The target is Four helix bundle protein from Flavobacteriaceae, and the binder is a nanobody.

Target sequence: MIQKGFENLIAWQKARAVNKMTYELGQTSTSKRETVLEKQLRRTAVSISSNIAEGCGRRSKKEFIRFSDIAKGSCNELKSQLYLAVDVNHITQEEFEETFALTDEVSKAIFGLMKHLGKTK

Starting nanobody: EVQLVESGGGLVQPGGSLRLSCAASGFTSRHGLMSWVRQAPGKGLEWVSYIFLRYDIKNYADSVKGRFTISRDNSKNTLYLQMNSLRAEDTASYYCARGAGFFGSPWVWGQGTLVTVSS

Predicted complex (target, then binder):
């Protein structure tokens, strides 16, 4: 596939949705100041989309796979942080389930991308 | 108040098709995570499919992938499950739910509609 922009990657599009969700998390809290946990969730979510975009911009499939793998690791990191967030009531159960499920969709899309890249020489 | 009402269940022969409907009230169906969950007689809950309404992102359990299709009609605030190539093991009560149910029961769900697949 000839790909000029990361915007066409399904994995990136889904990661973008996760980014939007992490900024929506905790909007029912009494504080408008971003908590340490919210900051961490957002940073991790940005890492997912950023690594997909960076890998897409590299010249080799090996580098693209490498950055995609880092992005997949960030998906697991975000999932772990979401458990903490719901356990301490920083986010609601609905927020947790929605964001977790979408993060899992991103992880699956990244895996599919990596498998595609490994098949096309 | 959130209410979910399922319909469209019934008796069907193997290989047949059914379309389940879930009428939602008390919230907009433009945002959030909606799912279909089923419970076969004497069994636990099994996640079937979910959809992220805002992003139209869908996923399916491996057991139904390629045979079932989740969809929605925002103008009717209704979620659908099109079930094709039905098998005996698809016999279950089907529940529409808000939330995915990955970590326990969905936090809002309806009364269910029974699907029986039998020759």
């Amino acid at each position: 596939m000839i790909q000029k922009g990361f915007e066409n990657l399904i994995a990136w599009q889904k990661a973008r949705a996760v980014n939007k969700m992490t900024y929506e998390l905790g909007q029912t809290s009494t504080s408008k100041r971003e908590t340490v946990l919210e900051k961490q969730l957002r940073r991790t979510a940005v890492s997912i989309s950023s690594n997909i975009a960076e890998g897409c911009g590299r010249r080799s499939k090996k580098e693209f796979i490498r950055f995609s793998d880092i992005a997949k690791g960030s998906c697991n990191e975000l999932k772990s942080q979401l458990y903490l967030a719901v356990d301490v009531n920083h986010i609601t159960q609905e927020e947790f389930e929605e964001t977790f499920a979408l993060t899992d969709e991103v992880s699956k899309a990244i895996f599919g991308l990596m498998k595609h890249l490994g098949k096309t020489k | 108040e959130v209410q979910l009402v399922e319909s469209g269940g019934g008796l069907v022969q193997p290989g047949g098709s059914l379309r389940l409907s879930c009428a939602a009230s008390g919230f907009t169906s433009r945002h959030g995570l909606m799912s279909w969950v089923r419970q076969a007689p004497g069994k636990g809950l099994e996640w079937v499919s979910y959809i992220f309404l805002r992003y139209d992102i869908k996923n399916y359990a491996d057991s139904v992938k390629g045979r079932f299709t989740i969809s929605r009609d925002n103008s009717k605030n209704t979620l659908y499950l099109q079930m094709n190539s039905l098998r005996a093991e698809d016999t279950a009560s089907y529940y529409c739910a808000r939330g995915a149910g990955f970590f326990g029961s969905p936090w809002v769900w309806g009364q269910g509609t029974l699907v029986t697949v039998s020759s």

Everything said here about structure and binding is inferred by computation; none of it was observed in an experiment. Residues are numbered sequentially along each chain, not by an antibody scheme.

The first mutant carried a single swap, G to L at position 99 in CDR3, where the binder's glycine only grazed E97 of the target. With L99 on the binder, predicted affinity decreased relative to the running best, which at this point was the starting design. The model gave no reliable pose, so the new contacts can't be read. A plausible reason is size: leucine puts bulk where glycine had none.

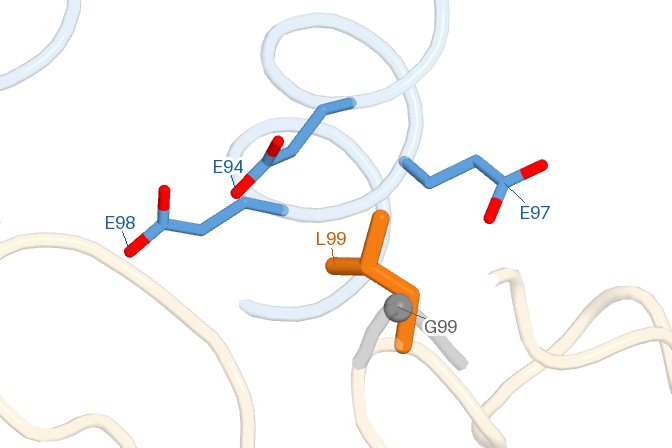
Close-up of G to L at position 99, with the old side chain gray, the new one orange and target residues E94, E97 and E98 blue. Only one of the repeated predictions is pictured each time, with dashes for its possible hydrogen bonds; the text follows the consensus of the predictions, so the two can differ.

The next mutant combined G to R at position 32 in CDR1 with Y to G at position 55 in CDR2. G32 lightly touched target E98, while Y55 lay against A17 and M21 of the target. Due to these two swaps, the interaction was predicted to be undermined, and the running best stayed in place. Again no trustworthy pose came out. Glycine can't reproduce the tyrosine's apolar contact, which may have contributed, but the pair was never split.

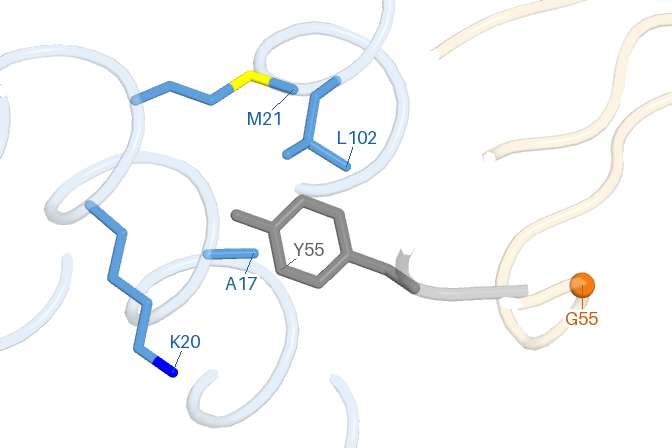
Close-up of Y to G at position 55, laid onto the earlier design's pose, with target residues A17, K20, M21 and L102.

Another mutant paired N to K at position 59 in CDR2 with F to D at position 103 in CDR3. N59 hydrogen-bonded to target E105 and rested against it; F103 sat among Y83, F96, E97 and F100 of the target. Following these swaps, the binder was predicted to bind the target far less tightly, so it was set aside. The binding pose was too uncertain to interpret. An acidic side chain is a poor match for a patch of aromatic rings beside a glutamate, so D103 may have hurt, though K59 can't be cleared.

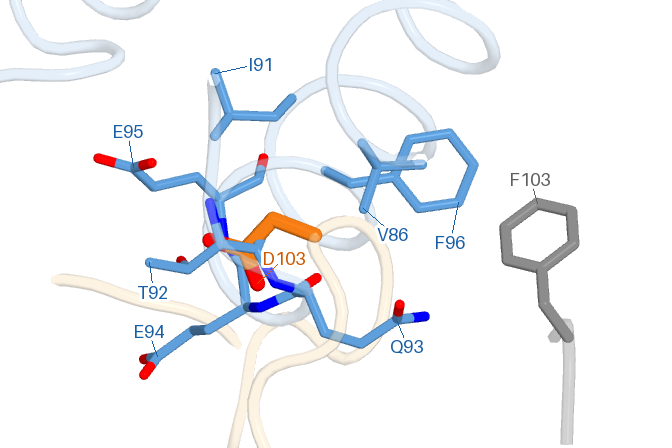
Close-up of F to D at position 103, laid onto the earlier design's pose, with target residues V86, I91, T92, Q93, E94, E95 and F96.

Position 59 came up again with N to L, this time alongside G to D at position 101 in CDR3. N59 still had its hydrogen bond to target E105, and G101 made slight contact with target E97. Predicted affinity for this mutant decreased relative to the running best, which was kept. No dependable contacts were available for either new residue. Leucine has no polar group with which to replace the asparagine's hydrogen bond, a possible part of the loss.

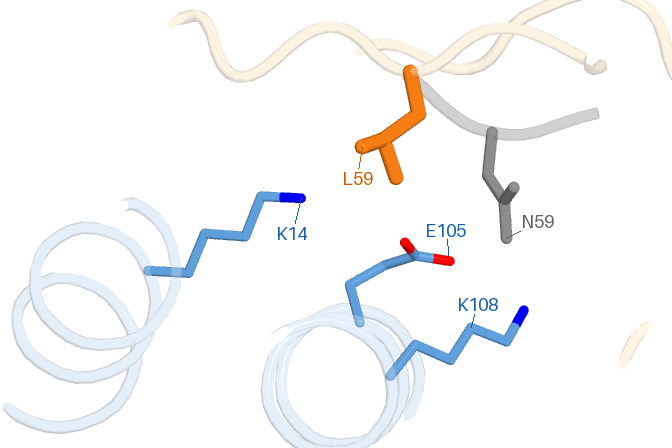
Close-up of N to L at position 59, with target residues K14, E105 and K108.

Three CDR2 swaps then arrived together: Y to L at position 50, R to D at position 54 and Y to H at position 55. In the running best, Y50 hydrogen-bonded to target E105, R54 formed a salt bridge with target E24, and Y55 covered A17 and M21. Due to this set, the interaction was predicted to be severely undermined, and the mutant was dropped. The pose could not be trusted. Charge offers one likely reason: D54 would put a negative group where an arginine had been pairing with a glutamate.

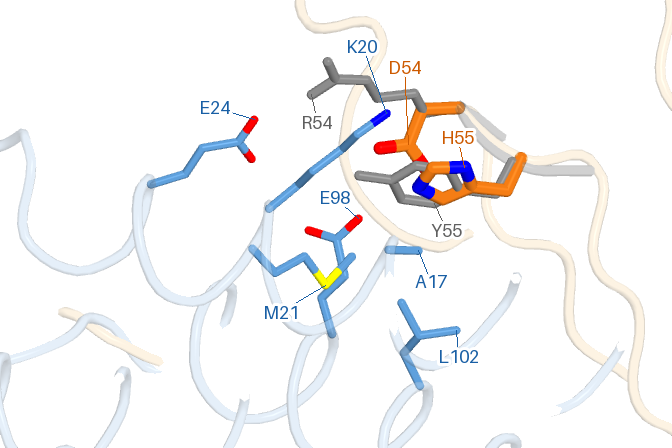
Close-up of Y to H at position 55 and R to D at position 54, laid onto the earlier design's pose, with target residues A17, K20, M21, E24, E98 and L102.

The following mutant joined Y to F at position 50 with G to V at position 99. Y50 was hydrogen-bonded to target E105 and also lay against it; G99 still only brushed target E97. Following these swaps, the binder was predicted to bind the target less tightly, and the running best was unchanged. The model did not settle on a clear pose. Valine, like leucine earlier, adds bulk at 99, which may be unwelcome there, although F50 also gave up a hydroxyl.

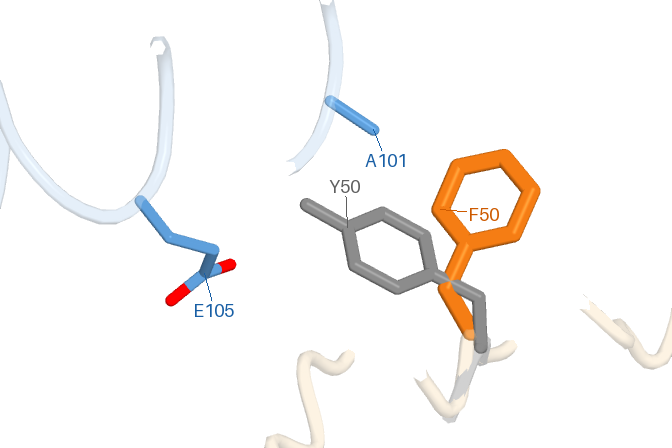
Close-up of Y to F at position 50, laid onto the earlier design's pose, with target residues A101 and E105.

A lone swap came next, F to L at position 52 in CDR2. The phenylalanine contacted M21, E98, A101 and L102 of the target. With L52, predicted affinity increased relative to the running best, and this mutant took its place. L52 kept E98 and L102 but let go of M21 and A101. Around it, L33 now met target E97, Y50 reached target A101 while losing its hydrogen bond to E105, and N59 hydrogen-bonded to target K108. The smaller side chain may have given its neighbors room to resettle.

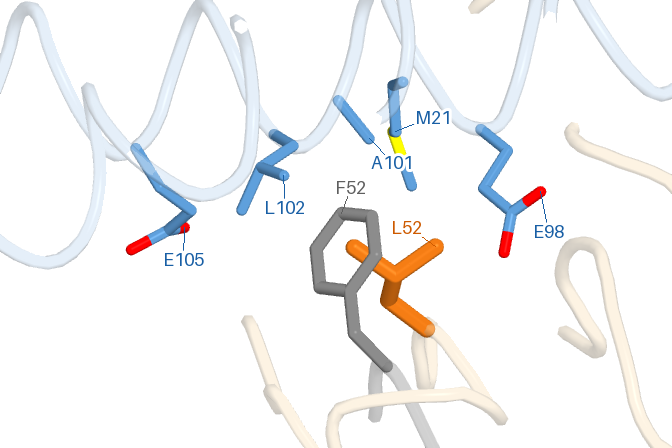
Close-up of F to L at position 52, with target residues M21, E98, A101, L102 and E105.

On that new background, one mutant took Y to R at position 55, R to I at position 98 and F to S at position 103. Y55 had been touching A17, M21 and L102 of the target, R98 held a salt bridge with target E94, and F103 met target F100. Due to the three swaps, the interaction was predicted to be undermined; they were not carried forward. R55 kept only M21, I98 had no lasting contact, and S103 moved to F96 with a hydrogen bond to Q93. N59 also lost its hydrogen bond to K108. An uncharged isoleucine can't maintain the salt bridge, which probably mattered.

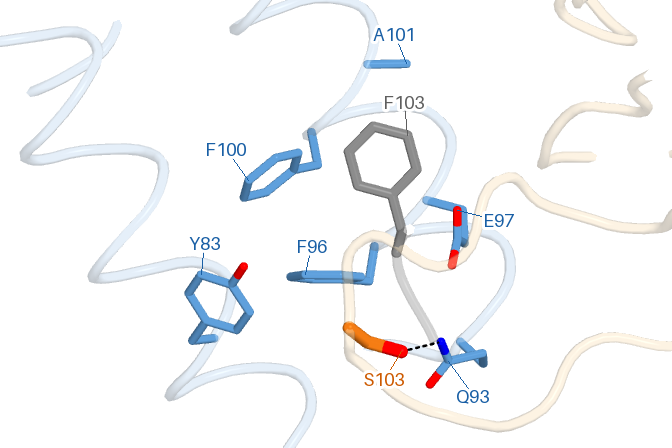
Close-up of F to S at position 103, with target residues Y83, Q93, F96, E97, F100 and A101.

Position 103 was then changed from F to Y, together with G to S at position 104. F103 was in contact with target F100, and G104 had no stable partner. Following these swaps, the binder was predicted to bind the target more tightly, and it became the running best. Y103 lay against Y83, V86, Q93 and F96, hydrogen-bonded to D87, and made a backbone hydrogen bond to E97. S104 hydrogen-bonded to Q93 through both backbone and side chain. A likely reason is added polarity: both new residues carry a hydroxyl that the old ones lacked.

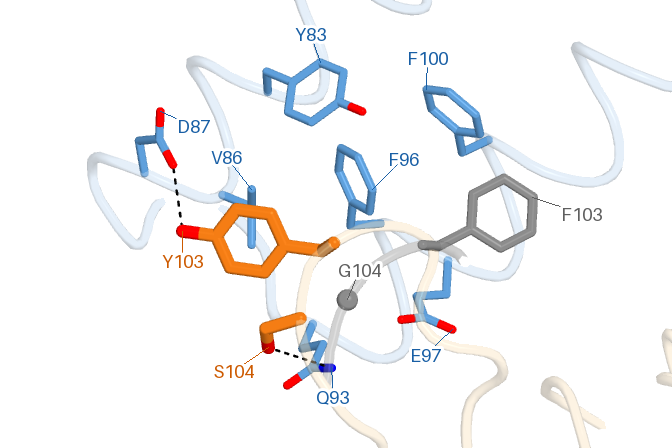
Close-up of F to Y at position 103 and G to S at position 104, with target residues Y83, V86, D87, Q93, F96, E97 and F100.

Four swaps came next: H to F at position 31, L to I at position 33, Y to A at position 55 and S to K at position 105. H31 skimmed target E94 and E98, L33 touched E97 and A101, Y55 covered A17, M21 and L102, and S105 made a backbone hydrogen bond to Q93. Predicted affinity increased relative to the running best, and all four were carried forward. F31 now met M21, E24, E94 and E95; I33 met E97 and E98; A55 made a backbone hydrogen bond to E98; and K105 lay against Q93. Y50 regained its hydrogen bond to E105, while R54 lost a salt bridge with E98. The larger apolar surface of F31 may have helped, but the four were not separated.

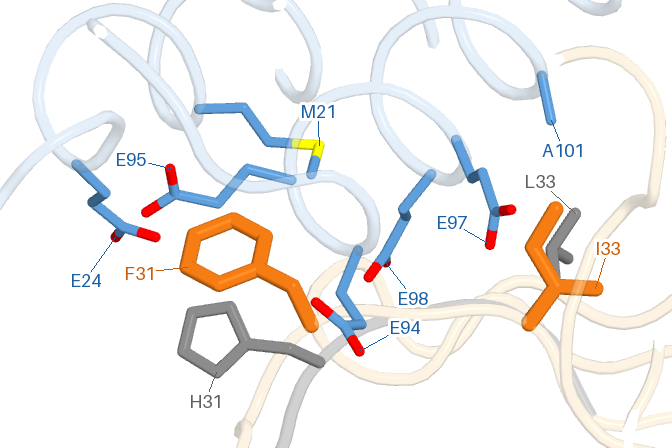
Close-up of H to F at position 31 and L to I at position 33, with the old binder laid onto the new pose and target residues M21, E24, E94, E95, E97, E98 and A101.

The next mutant brought S to W at position 29, G to D at position 99 and Y to T at position 103. S29 was in contact with target E94, G99 just grazed E97, and Y103 touched Y83, V86, D87, Q93 and F96 with a hydrogen bond to D87. Due to these swaps, the interaction was predicted to be undermined, and the running best stood. W29 found no stable contact, D99 still only grazed E97, and T103 kept F96 alone. Threonine is much smaller than tyrosine and has no ring, which fits the shrunken contact at 103.

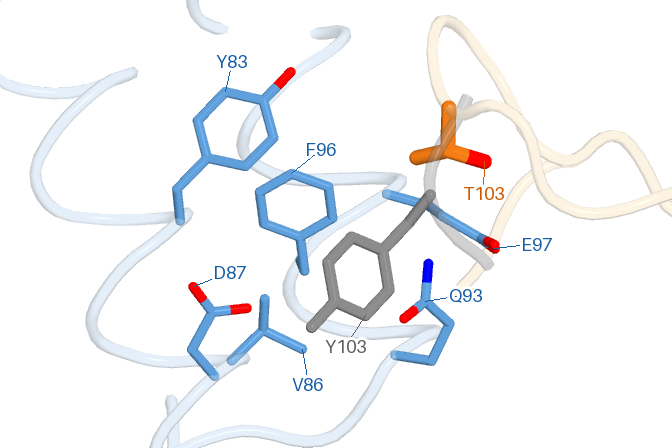
Close-up of Y to T at position 103, with target residues Y83, V86, D87, Q93, F96 and E97.

Then came R to S at position 30, A to H at position 100 and P to N at position 106. R30 formed a salt bridge with target E24, A100 touched target E97, and P106 had no steady contact. Following these swaps, the binder was predicted to bind the target more tightly, and it became the running best. The new residues' own contacts don't explain this: S30 only brushed E98, and H100 and N106 had no stable partner. Y103, however, shifted to F100, A101 and D104, exchanging its hydrogen bond to D87 for one to D104. That shift may be where the gain lies.

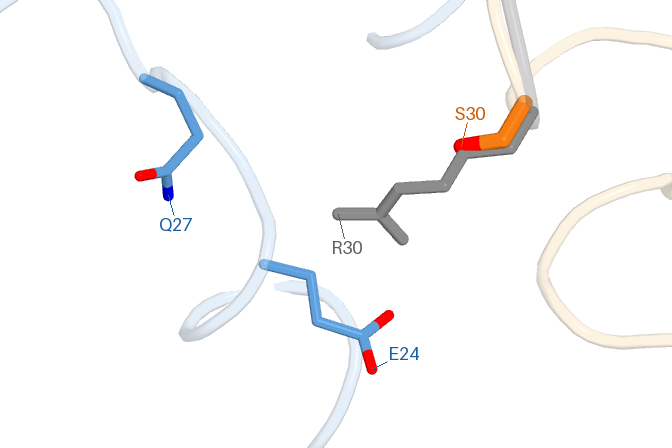
Close-up of R to S at position 30, with target residues E24 and Q27.

A further mutant held Y to N at position 50, Y to L at position 103 and S to R at position 104. These replaced three hydrogen bonds to the target: Y50 to E105, Y103 to D104 and S104 to E97. Y103 also lay against F100 and A101. Predicted affinity decreased relative to the running best, so none of the swaps was kept. N50 and R104 had no lasting contact, and L103 only skimmed Q93. Leucine lacks both the ring and the hydroxyl of tyrosine, a likely part of the loss.

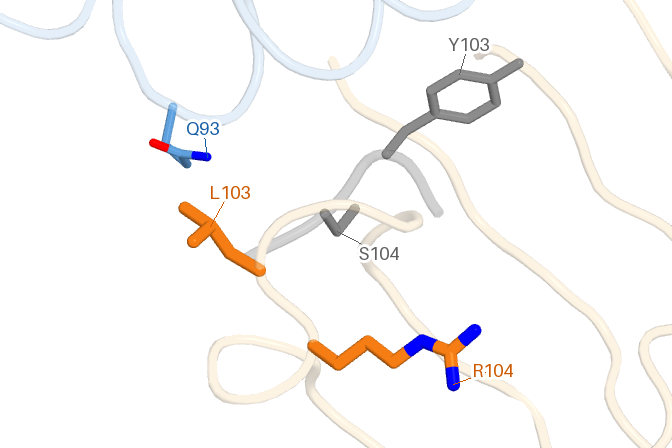
Close-up of Y to L at position 103 and S to R at position 104, with the old binder laid onto the new pose and target residue Q93.

Three positions with little direct role changed next: K to T at 58, G to P at 101 and F to P at 102. K58 and G101 had no steady target contact, and F102 only grazed D104. Due to these swaps, the interaction was predicted to be reinforced, and the mutant became the running best. None of the new residues touched the target steadily. Y50 gained contact with E105 beyond its hydrogen bond, while N59 lost its own bond to that residue. The contacts leave the improvement largely unexplained.

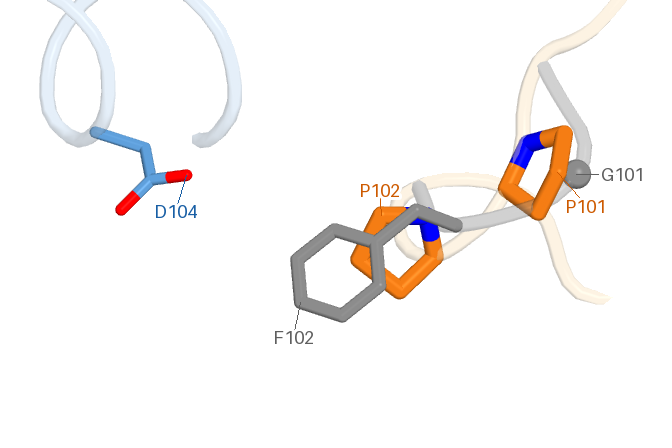
Close-up of F to P at position 102 and G to P at position 101, with target residue D104.

The next mutant changed four positions: F to P at 31, G to F at 32, Y to F at 50 and Y to R at 103. F31 touched M21, E24, L25, E94 and E95 of the target; G32 made a backbone hydrogen bond to E98; Y50 and Y103 hydrogen-bonded to E105 and D104. Following these swaps, the binder was predicted to bind the target far less tightly, and it was discarded. No pose was clear enough to describe. Removing the aromatic rings at both 31 and 103 probably cost apolar contact, though the blame can't be divided.

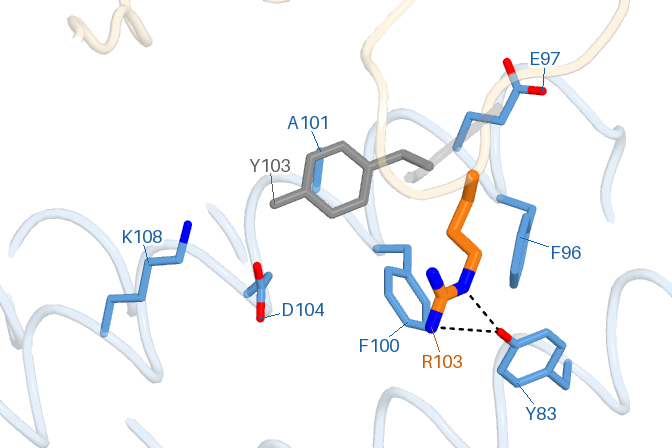
Close-up of Y to R at position 103, with target residues Y83, F96, E97, F100, A101, D104 and K108.

Smaller changes followed: G to A at position 32, L to I at position 53 and S to G at position 104. G32 and L53 each made a backbone hydrogen bond to target E98, and S104 hydrogen-bonded to target E97. Predicted affinity decreased relative to the running best, which was retained. A32 and I53 kept their backbone bonds, but G104 only brushed E97. Having no side chain, glycine can't replace serine's hydroxyl, which may outweigh the contacts gained elsewhere, including a hydrogen bond from N59 to E105.

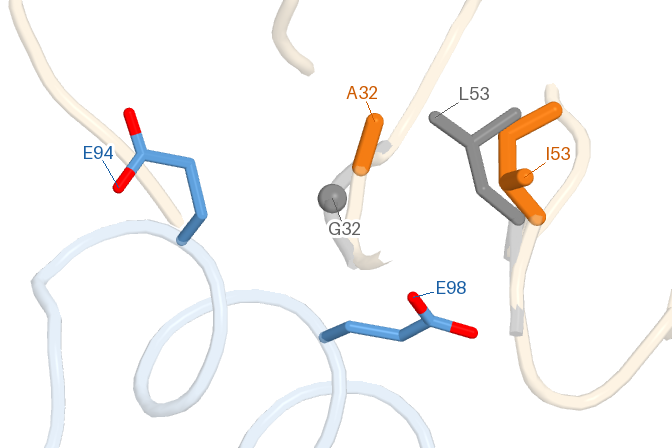
Close-up of G to A at position 32 and L to I at position 53, with target residues E94 and E98.

One mutant had only W to P at position 107, at the end of CDR3, where the tryptophan had no steady contact with the target. Due to this swap, the interaction was predicted to be essentially undisturbed, and the running best was left as it was. P107 had no stable contact either, which fits the flat result, although N59 regained a hydrogen bond to target E105.

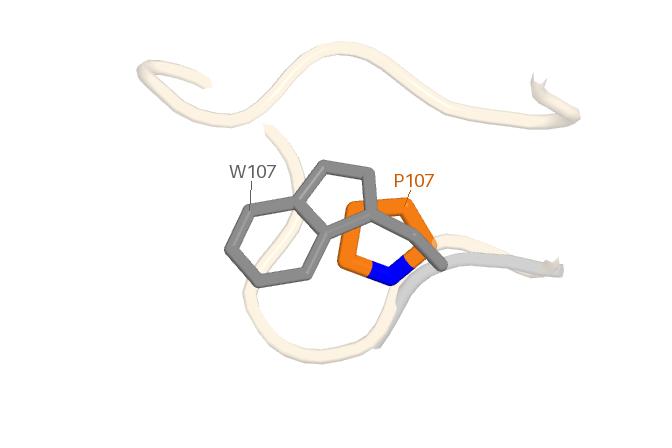
Close-up of W to P at position 107, where no target residue is close enough to be drawn.

The last mutant combined F to I at position 31, G to R at position 32 and R to H at position 98. F31 was nestled against M21, E24, L25, E94 and E95 of the target, G32 held its backbone hydrogen bond to E98, and R98 lightly touched E94. Following these swaps, the binder was predicted to bind the target far less tightly, and it was not adopted. The pose was again unreliable. Isoleucine is smaller than phenylalanine and not aromatic, so it may fill that site poorly, but the other two swaps could share the blame.

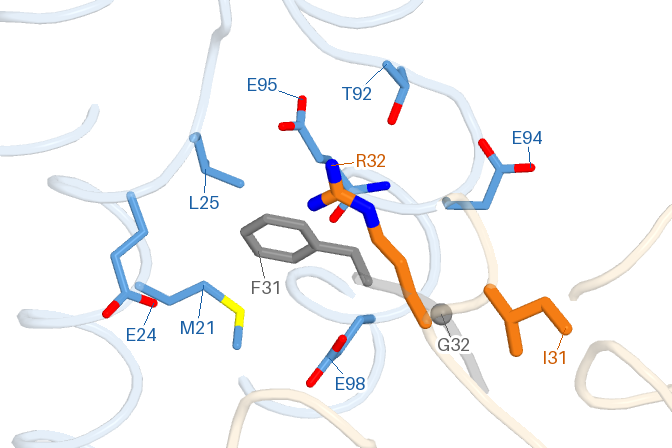
Close-up of F to I at position 31 and G to R at position 32, laid onto the earlier design's pose, with target residues M21, E24, L25, T92, E94, E95 and E98.

The overall best was therefore the mutant that introduced T58, P101 and P102, on top of all the swaps carried forward before it. It was predicted to bind far more tightly than the starting design.

Final nanobody: EVQLVESGGGLVQPGGSLRLSCAASGFTSSFGIMSWVRQAPGKGLEWVSYILLRADITNYADSVKGRFTISRDNSKNTLYLQMNSLRAEDTASYYCARGHPPYSKNWVWGQGTLVTVSS

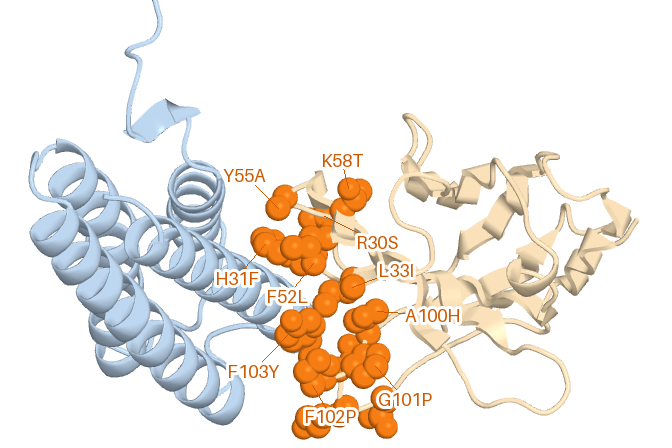
The whole final complex, with the target pale blue, the binder pale orange and the side chains that differ from the start shown as orange spheres.

What this target seems to want is a binder that covers small apolar patches while satisfying the many acids around them. The predictions favor an aromatic residue at 31, set against M21 and L25 amid E24, E94 and E95; the mutants with proline or isoleucine there fell far behind, always with other swaps present. At 103 they favor tyrosine, whose ring meets F100 and A101 and whose hydroxyl suits D104. Every mutant replacing that tyrosine, with T, L or R, ranked lower, again in combination.

At 52, leucine is the best-supported choice, since that swap was tested alone; it meets E98 and L102. Tyrosine at 50 looks worth keeping for E105, although its hydrogen bond was absent from one improved design and so is not indispensable. Serine at 104 suits E97, and arginine at 54 suits E24. Glycine at 32 and small A55 go with backbone hydrogen bonds to E98, and every mutant that altered G32 ranked lower.

The predictions advise against bulk at 99, most clearly leucine, and suggest avoiding new acids near the target's glutamates. Positions 58, 101, 102 and 107 lack steady contact in the final design. Swaps there can be neutral, as at 107, or accompany a gain the contacts do not explain.